The target is a Phage-Barnase-EndoU-ColicinE5/D-RelE like nuclease 3 domain-containing protein from Campylobacterales.

Target sequence: MVNVQVNVYYRIGSQLNNGASMEELTKEEICIFVEKSITDRQYNDELLFLLPSKTIQRVKETLYFDLNSYQGVISSHSVRHVKKRHPDDLLYICEILEIIQKFSKVQKSITKDQKTGATLVSLEFYKKYDNETVKLVKLKVHREKRLELKTIFIKD

Starting minibinder sequence: NRLAHFPEELQERFEARLERLRAAGLLDDDEDDRLEALRDLRESALYEAYFREFRAAGGQAKSVEEFLASPRGEEFWFPAYN

Folding the sequences together gives this model.
């Protein structure tokens, strides 16, 4: 058995060598994942990332939630969901790390999915874009300490 | 914009995870909506179970959403520092 969270966090030599940050995903790496996900419907994978330390600190200060042991997840399914629902905003997925670090507002969200009746627990991050619009990232909270991208779009 | 910036160890671990999910049948039909629904329903079933336990112990929430918004429910999905 492989614990995916353990495997991701064991970015072995690079984290241990000199105190440099673990390998963080870049915008370009996320965009490559986005492109693969939308061009190949059979591509079923997850992009795992460490939550930025500023994200963890600011969520703890604002909502009193400790995300220190959580990991972020962008699945190919979530990418295709965004393409279906908000195609003009798809490439903002590449900015997810910036948005969740530099948000102007974060809040918890508890909703019921209208199709399935499932109760969803999420964190919503809002980053001001200009006076009248915000970038919104919604991450589902999983008990396995995962924050999984549900959706992203520009909100007027 | 290149996978060359992706460490081989990370890519191998993603491939291993995909293989395990495929072997478990969780990726067997490639429908995004169905897979998302399955994950959401599994998580929601846990919330329902905890809500029922809360009610059985005398808790005063009228819905699973109200429970999850309460201080007791928040301990379930955002446990405090230990």
């Amino acid at each position: 058995m492989v614990n995916v969270q353990v495997n991701v966090y064991y970015r072995i030599g690079s984290q241990l060598n000199n105190g440099a940050s673990m390998e963080e995903l870049t915008k370009e790496e996320i965009c490559i994942f986005v492109e693969k996900s939308i061009t190949d419907r059979q591509y079923n994978d997850e992009l795992l990332f460490l939550l930025p330390s500023k994200t963890i600190q600011r969520v703890k200060e604002t909502l009193y939630f400790d995300l220190n042991s959580y990991q972020g997840v962008i699945s190919s399914h979530s990418v295709r969901h965004v393409k279906k629902r908000h195609p003009d905003d798809l490439l903002y997925i590449c900015e997810i790390l910036e948005i969740i670090q530099k948000f102007s507002k974060v809040q918890k969200s508890i909703t019921k999915d209208q199709k399935t009746g499932a109760t969803l627990v999420s964190l919503e991050f809002y980053k001001k874009y200009d006076n009248e619009t915000v970038k919104l990232v919604k991450l589902k909270v999983h008990r396995e300490k995962r924050l999984e991208l549900k959706t992203i779009f520009i909100k007027d | 914009n290149r996978l060359a910036h992706f460490p081989e160890e990370l890519q191998e671990r993603f491939e291993a995870r995909l293989e395990r999910l495929r072997a478990a049948g969780l990726l067997d039909d490639d429908e995004d909506d169905r897979l998302e629904a399955l994950r959401d329903l599994r998580e929601s079933a846990l919330y329902e179970a905890y809500f029922r336990e809360f009610r059985a112990a005398g808790g005063q929430a009228k819905s699973v959403e109200e429970f999850l918004a309460s201080p007791r429910g928040e301990e379930f999905w955002f446990p405090a520092y230990n």

All structures and binding effects here are predicted rather than measured, and may be mistaken.

What does tyrosine in place of Trp77, in the binder's fourth helix, do?

Prediction: The mutation is predicted to be neutral, and the starting design remains the baseline. The smaller ring gives up packing against target Ile110 and Val141 but adds a hydrogen bond to target Lys108, perhaps an even trade.

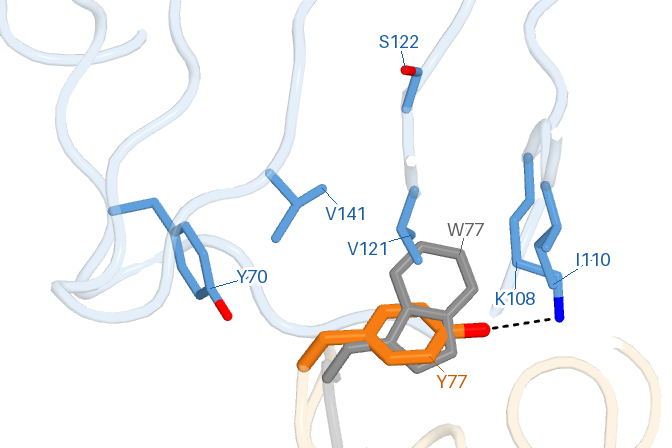
Tyrosine (orange) in place of binder Trp77 (gray), with target residues including Lys108, Ile110 and Val141 (blue). Here and below, any dashes link polar atoms that lie close in one sampled model; the discussion ignores those that don't recur across predictions.

What about glutamine in place of Tyr47, in the binder's second helix?

Prediction: This design is predicted to bind better and becomes the baseline. Tyrosine rests against target Thr119 and Val121 and hydrogen-bonds to the backbone of target Val141; glutamine bonds to the Thr119 backbone instead. The binder shifts, and its Glu43 and Leu68 gain hydrogen bonds, so the slimmer side chain may permit a better overall fit.

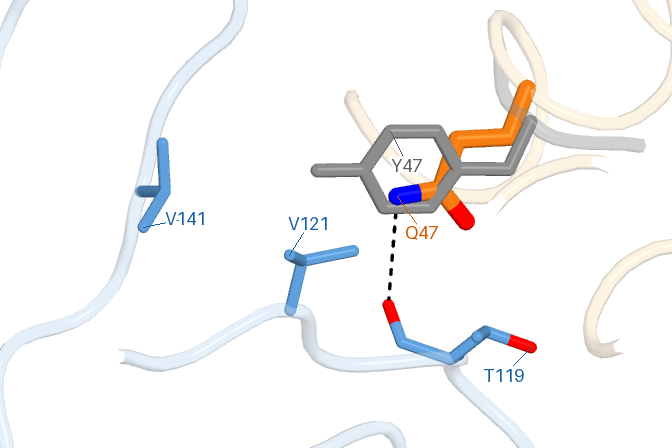
Glutamine in place of binder Tyr47, with target Thr119, Val121 and Val141.

With Gln47 carried forward, how does isoleucine in place of Glu65, in the binder's third helix, fare?

Prediction: It is expected to reduce affinity sharply. Both side chains touch target Ile110, but only glutamate forms a salt bridge with target Lys112. The binder also moves, and the missing charge is a likely cause of the drop.

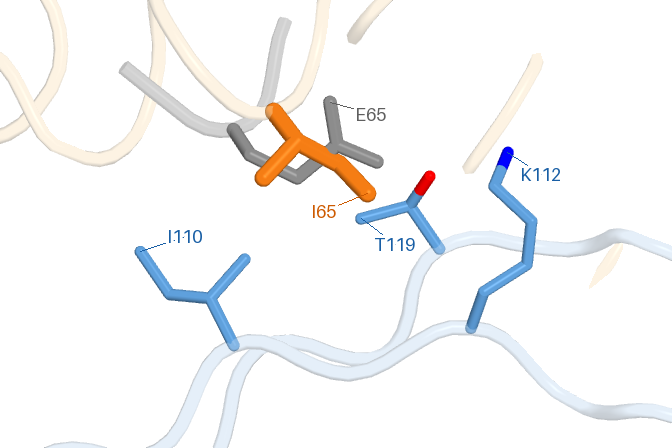
Isoleucine in place of binder Glu65, with target Ile110, Lys112 and Thr119.

What follows from tyrosine in place of Ala69, in the same binder helix?

Prediction: The mutation is predicted to be deleterious. Alanine only grazes target Lys108 and Ile110, whereas tyrosine lies against both and hydrogen-bonds to the Ile110 backbone. Binder Glu65 loses its own contact with that isoleucine, so the ring may crowd the site.

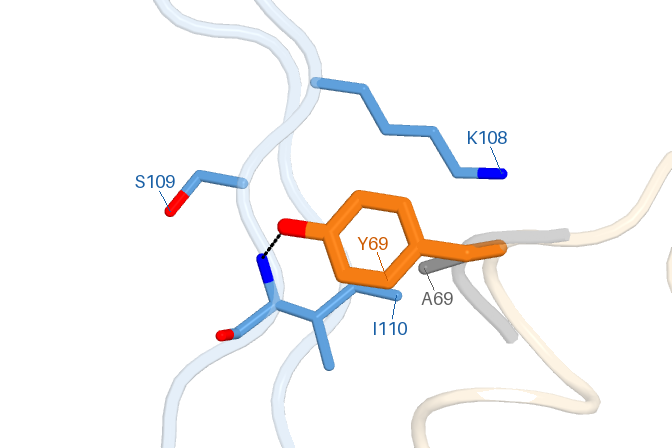
Tyrosine in place of binder Ala69, with target Lys108, Ser109 and Ile110.

How does the binder's second helix take tyrosine in place of Glu43?

Prediction: The design is predicted to bind far worse. Glutamate hydrogen-bonds to target His142 and the backbone of target Arg143. Tyrosine still touches His142 but trades those bonds for one to target Glu144, apparently a poor substitute.

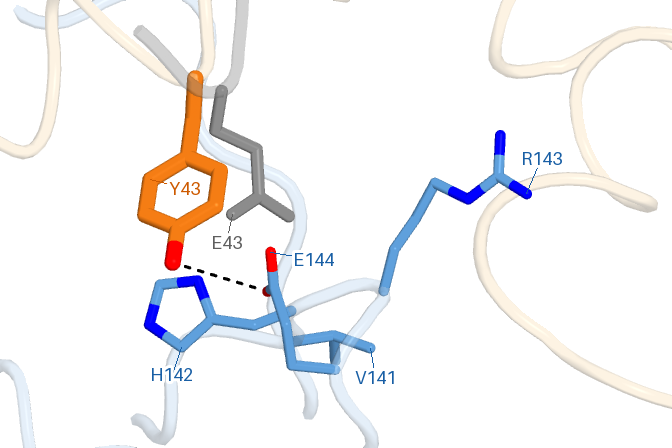
Tyrosine in place of binder Glu43, with target His142, Arg143 and Glu144.

What happens with tyrosine in place of Leu41, also in the binder's second helix?

Prediction: This is expected to reduce affinity greatly. Leucine sits against target Thr116, while tyrosine merely brushes target Ala118 and the binder repositions. The aromatic ring may be too bulky for this spot.

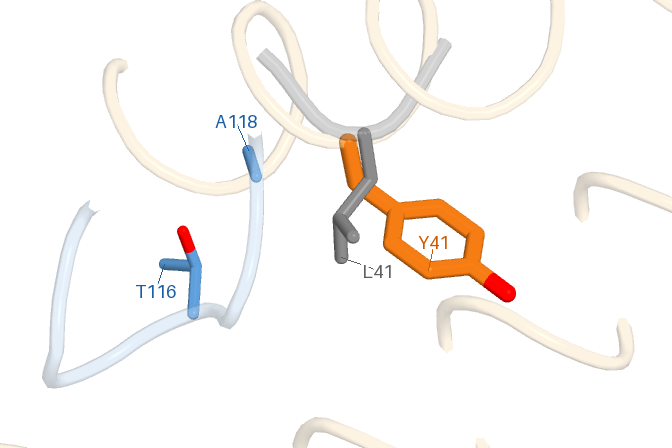
Tyrosine in place of binder Leu41, with target Thr116 and Ala118.

What does a round with histidine in place of Arg17, in the binder's first helix, show?

Prediction: The design is predicted to bind worse. Either residue hydrogen-bonds to the backbone of target Thr116. The binder settles differently, but the local contacts do not explain the decline.

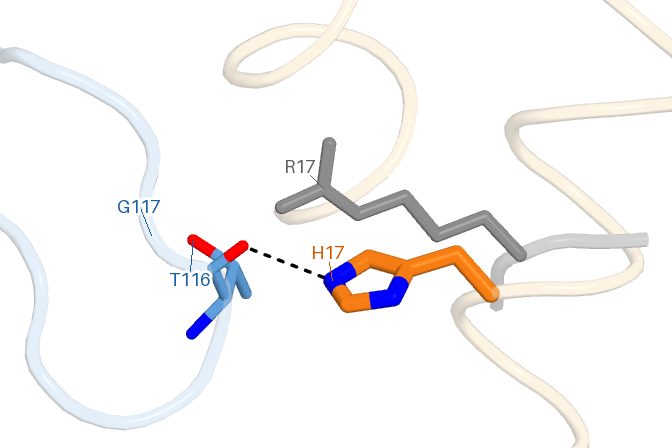
Histidine in place of binder Arg17, with target Thr116 and Gly117.

What is the effect of serine in place of Glu36, in the binder's second helix?

Prediction: It is predicted to be deleterious. Glutamate forms salt bridges with target Lys140 and Lys150, whereas short, uncharged serine scarcely reaches Lys140. The binder shifts, and the lost charge pairing probably accounts for the cost.

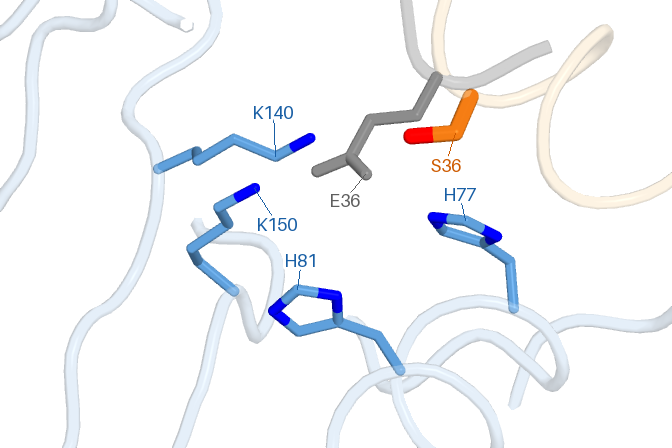
Serine in place of binder Glu36, with target His77, His81, Lys140 and Lys150.

How does arginine in place of binder Glu43 compare with the baseline?

Prediction: It is predicted to bind much worse. Arginine keeps a hydrogen bond to target His142 but brings positive charge near target Lys140. Like tyrosine, it loses the bond to the target's Arg143 backbone, suggesting that a well-placed carboxylate matters here.

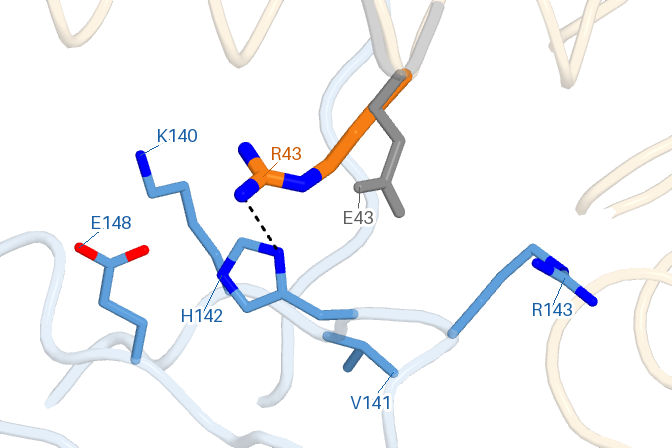
Arginine in place of binder Glu43, with target Lys140, His142 and Arg143.

What about aspartate in place of Trp77, back in the binder's fourth helix?

Prediction: Affinity is expected to stay about the same, and the mutation is not kept. In this baseline, tryptophan leans on target Arg143 and bonds to it through the binder backbone. Aspartate makes no lasting target contact, but binder Leu46 and Gln47 now engage that arginine, which may compensate.

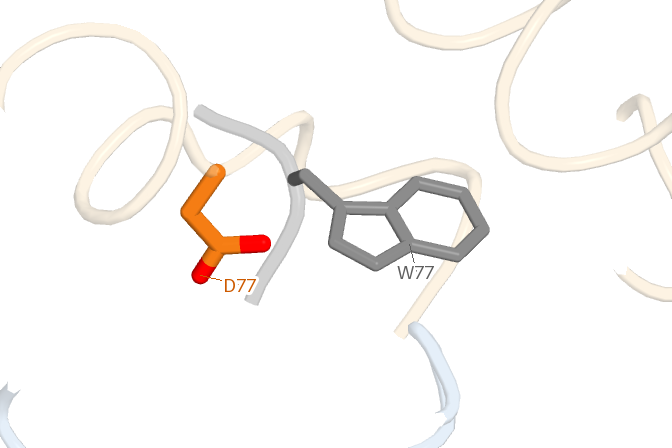
Aspartate in place of binder Trp77, with the old binder overlaid on the new pose and no target residue near enough to draw.

What comes of proline in place of Leu21, in the binder's first helix?

Prediction: This is expected to reduce affinity. Leucine's packing against target Thr116 gives way to a faint touch on target Lys115. Proline also lacks the backbone hydrogen used in helical bonding, so it may distort the helix.

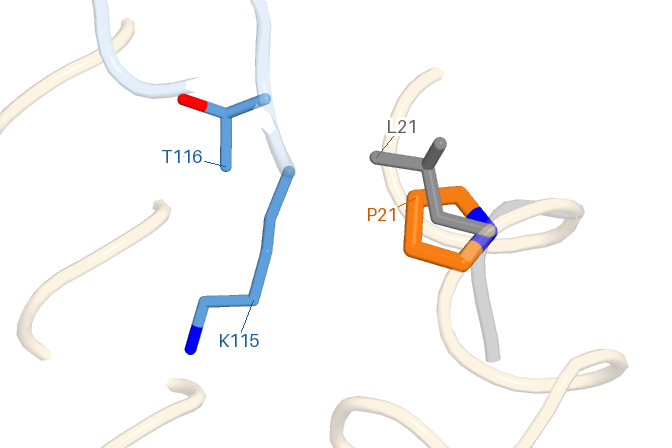
Proline in place of binder Leu21, with target Lys115 and Thr116.

How does valine in place of Ala69 fare in the binder's third helix?

Prediction: The design is predicted to bind worse. Valine presses more closely on target Ile110 than alanine does, while binder Glu43 loses its hydrogen bond to target His142. Both larger residues tried here add contact yet fare worse, suggesting that a small one fits best.

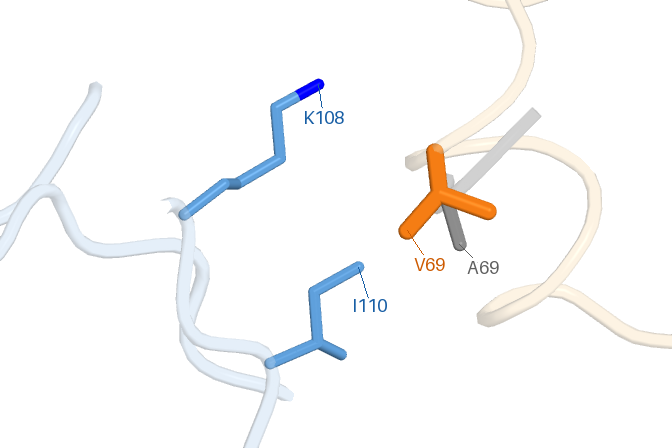
Valine in place of binder Ala69, with target Lys108 and Ile110.

And threonine in place of Glu65, a turn away on that binder helix?

Prediction: The mutation is predicted to be strongly deleterious. Threonine only skims target Ile110 and Thr119, and the salt bridge to target Lys112 disappears. Neither a polar nor a hydrophobic replacement serves, which points to the negative charge.

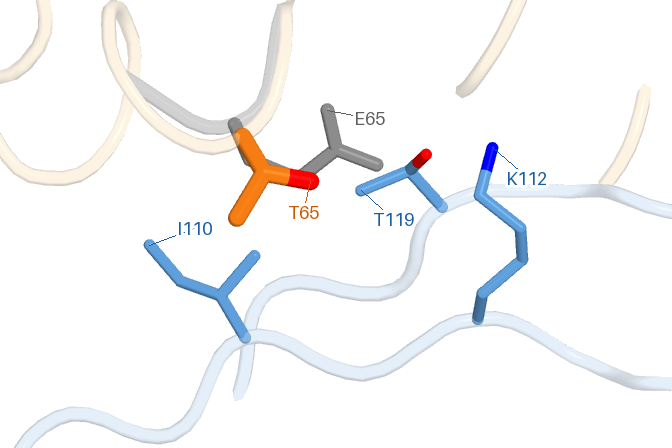
Threonine in place of binder Glu65, with target Ile110, Lys112 and Thr119.

What does threonine in place of Leu35 do in the binder's second helix?

Prediction: It is expected to reduce affinity. Threonine packs against target His77, which leucine hardly meets, so the local contact does not explain the result. One possibility is that threonine, branched close to the backbone, suits a helix less well.

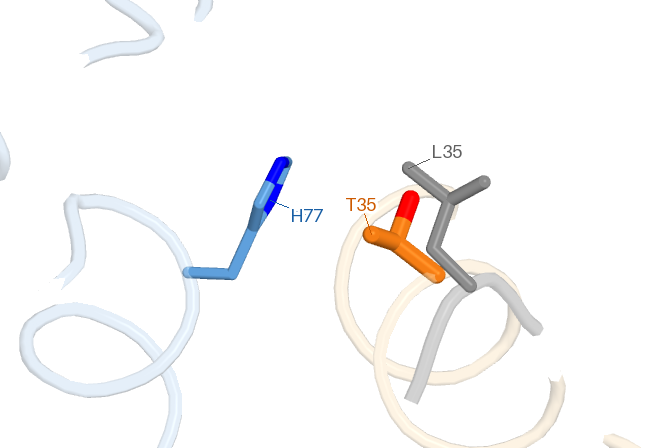
Threonine in place of binder Leu35, with target His77.

What happens in a round with tyrosine in place of Trp77, now that the binder carries Gln47?

Prediction: The mutation is expected to enhance affinity and joins the baseline. Tyrosine keeps tryptophan's packing and backbone hydrogen bond with target Arg143. The gain may arise elsewhere, as binder Phe78 reaches target Val121, binder Asp32 packs against target Arg80, and binder Glu65 bonds to target Thr119. The same mutation is predicted to be neutral in the starting design, so its value seems to depend on context.

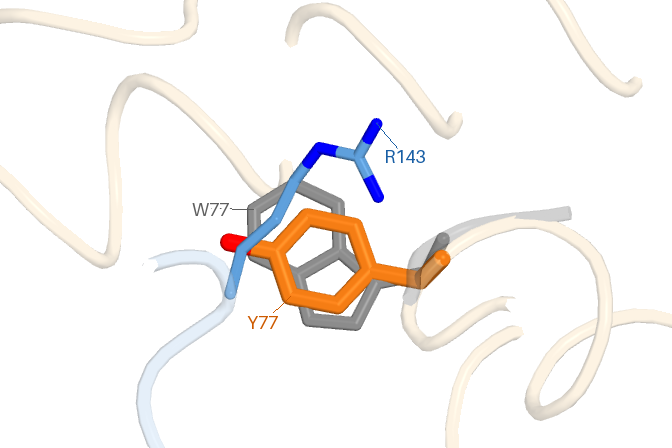
Tyrosine in place of binder Trp77, with target Arg143.

With Gln47 and Tyr77 retained, what about leucine in place of Asp40, in the binder's second helix?

Prediction: The design is predicted to bind far worse. Leucine still touches target Leu120 and removes a negative charge beside target Asp113, but forfeits the salt bridge to target Lys140. The binder shifts, and its Glu36 and Glu43 lose contacts too. The bridge appears to outweigh any repulsion.

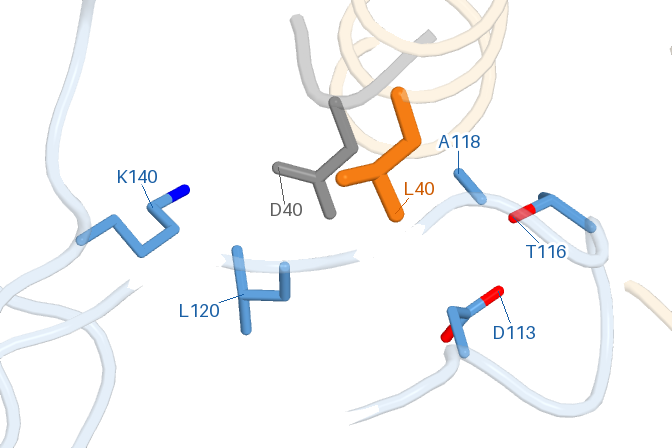
Leucine in place of binder Asp40, with target Asp113, Leu120 and Lys140.

How does alanine in place of Leu41, the neighboring binder residue, fare?

Prediction: It is predicted to be neutral, and the baseline stands. The contact with target Thr116 vanishes at no evident cost. This suggests that tyrosine's penalty here comes from its bulk rather than from losing leucine.

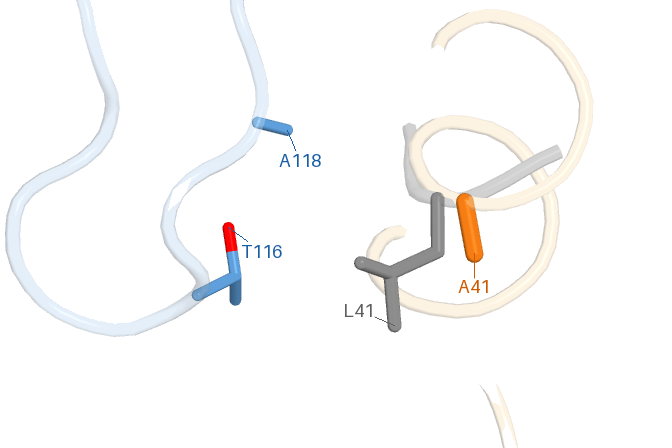
Alanine in place of binder Leu41, with target Thr116 and Ala118.

The best design overall has glutamine in place of Tyr47 and tyrosine in place of Trp77. It is predicted to bind far better than the starting design, with a confidently modelled interface.

Final sequence: NRLAHFPEELQERFEARLERLRAAGLLDDDEDDRLEALRDLRESALQEAYFREFRAAGGQAKSVEEFLASPRGEEFYFPAYN

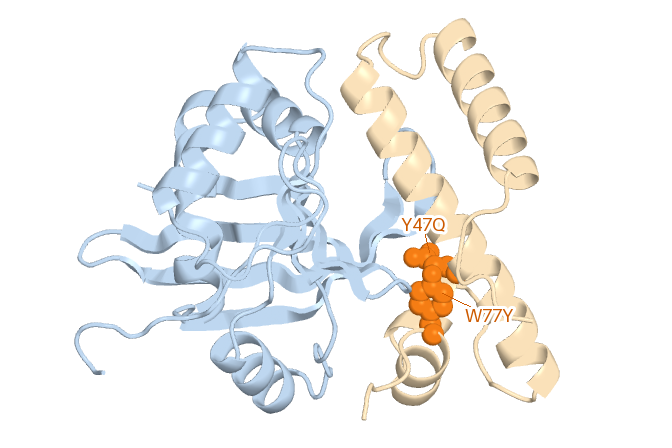
The final complex, with the target pale blue, the binder pale orange, and binder Gln47 and Tyr77 as orange spheres.

For this target, the predictions favor a binder with well-placed acidic side chains. On the binder's second helix, Glu36 and Asp40 pair with target Lys140, Glu36 also reaches target Lys150, and Glu43 meets the target's His142 and Arg143 backbone. On the third helix, Glu65 pairs with target Lys112. Every replacement tried for these acids is expected to reduce affinity.

Elsewhere on the binder, the predictions favor glutamine at 47 and, alongside it, tyrosine at the otherwise tolerant position 77. They also favor alanine at 69, leucine or alanine at 41, and keeping Arg17, Leu21 and Leu35. They argue against removing or reversing the key negative charges, adding bulk at 41 or 69, and putting proline at 21 in the first helix.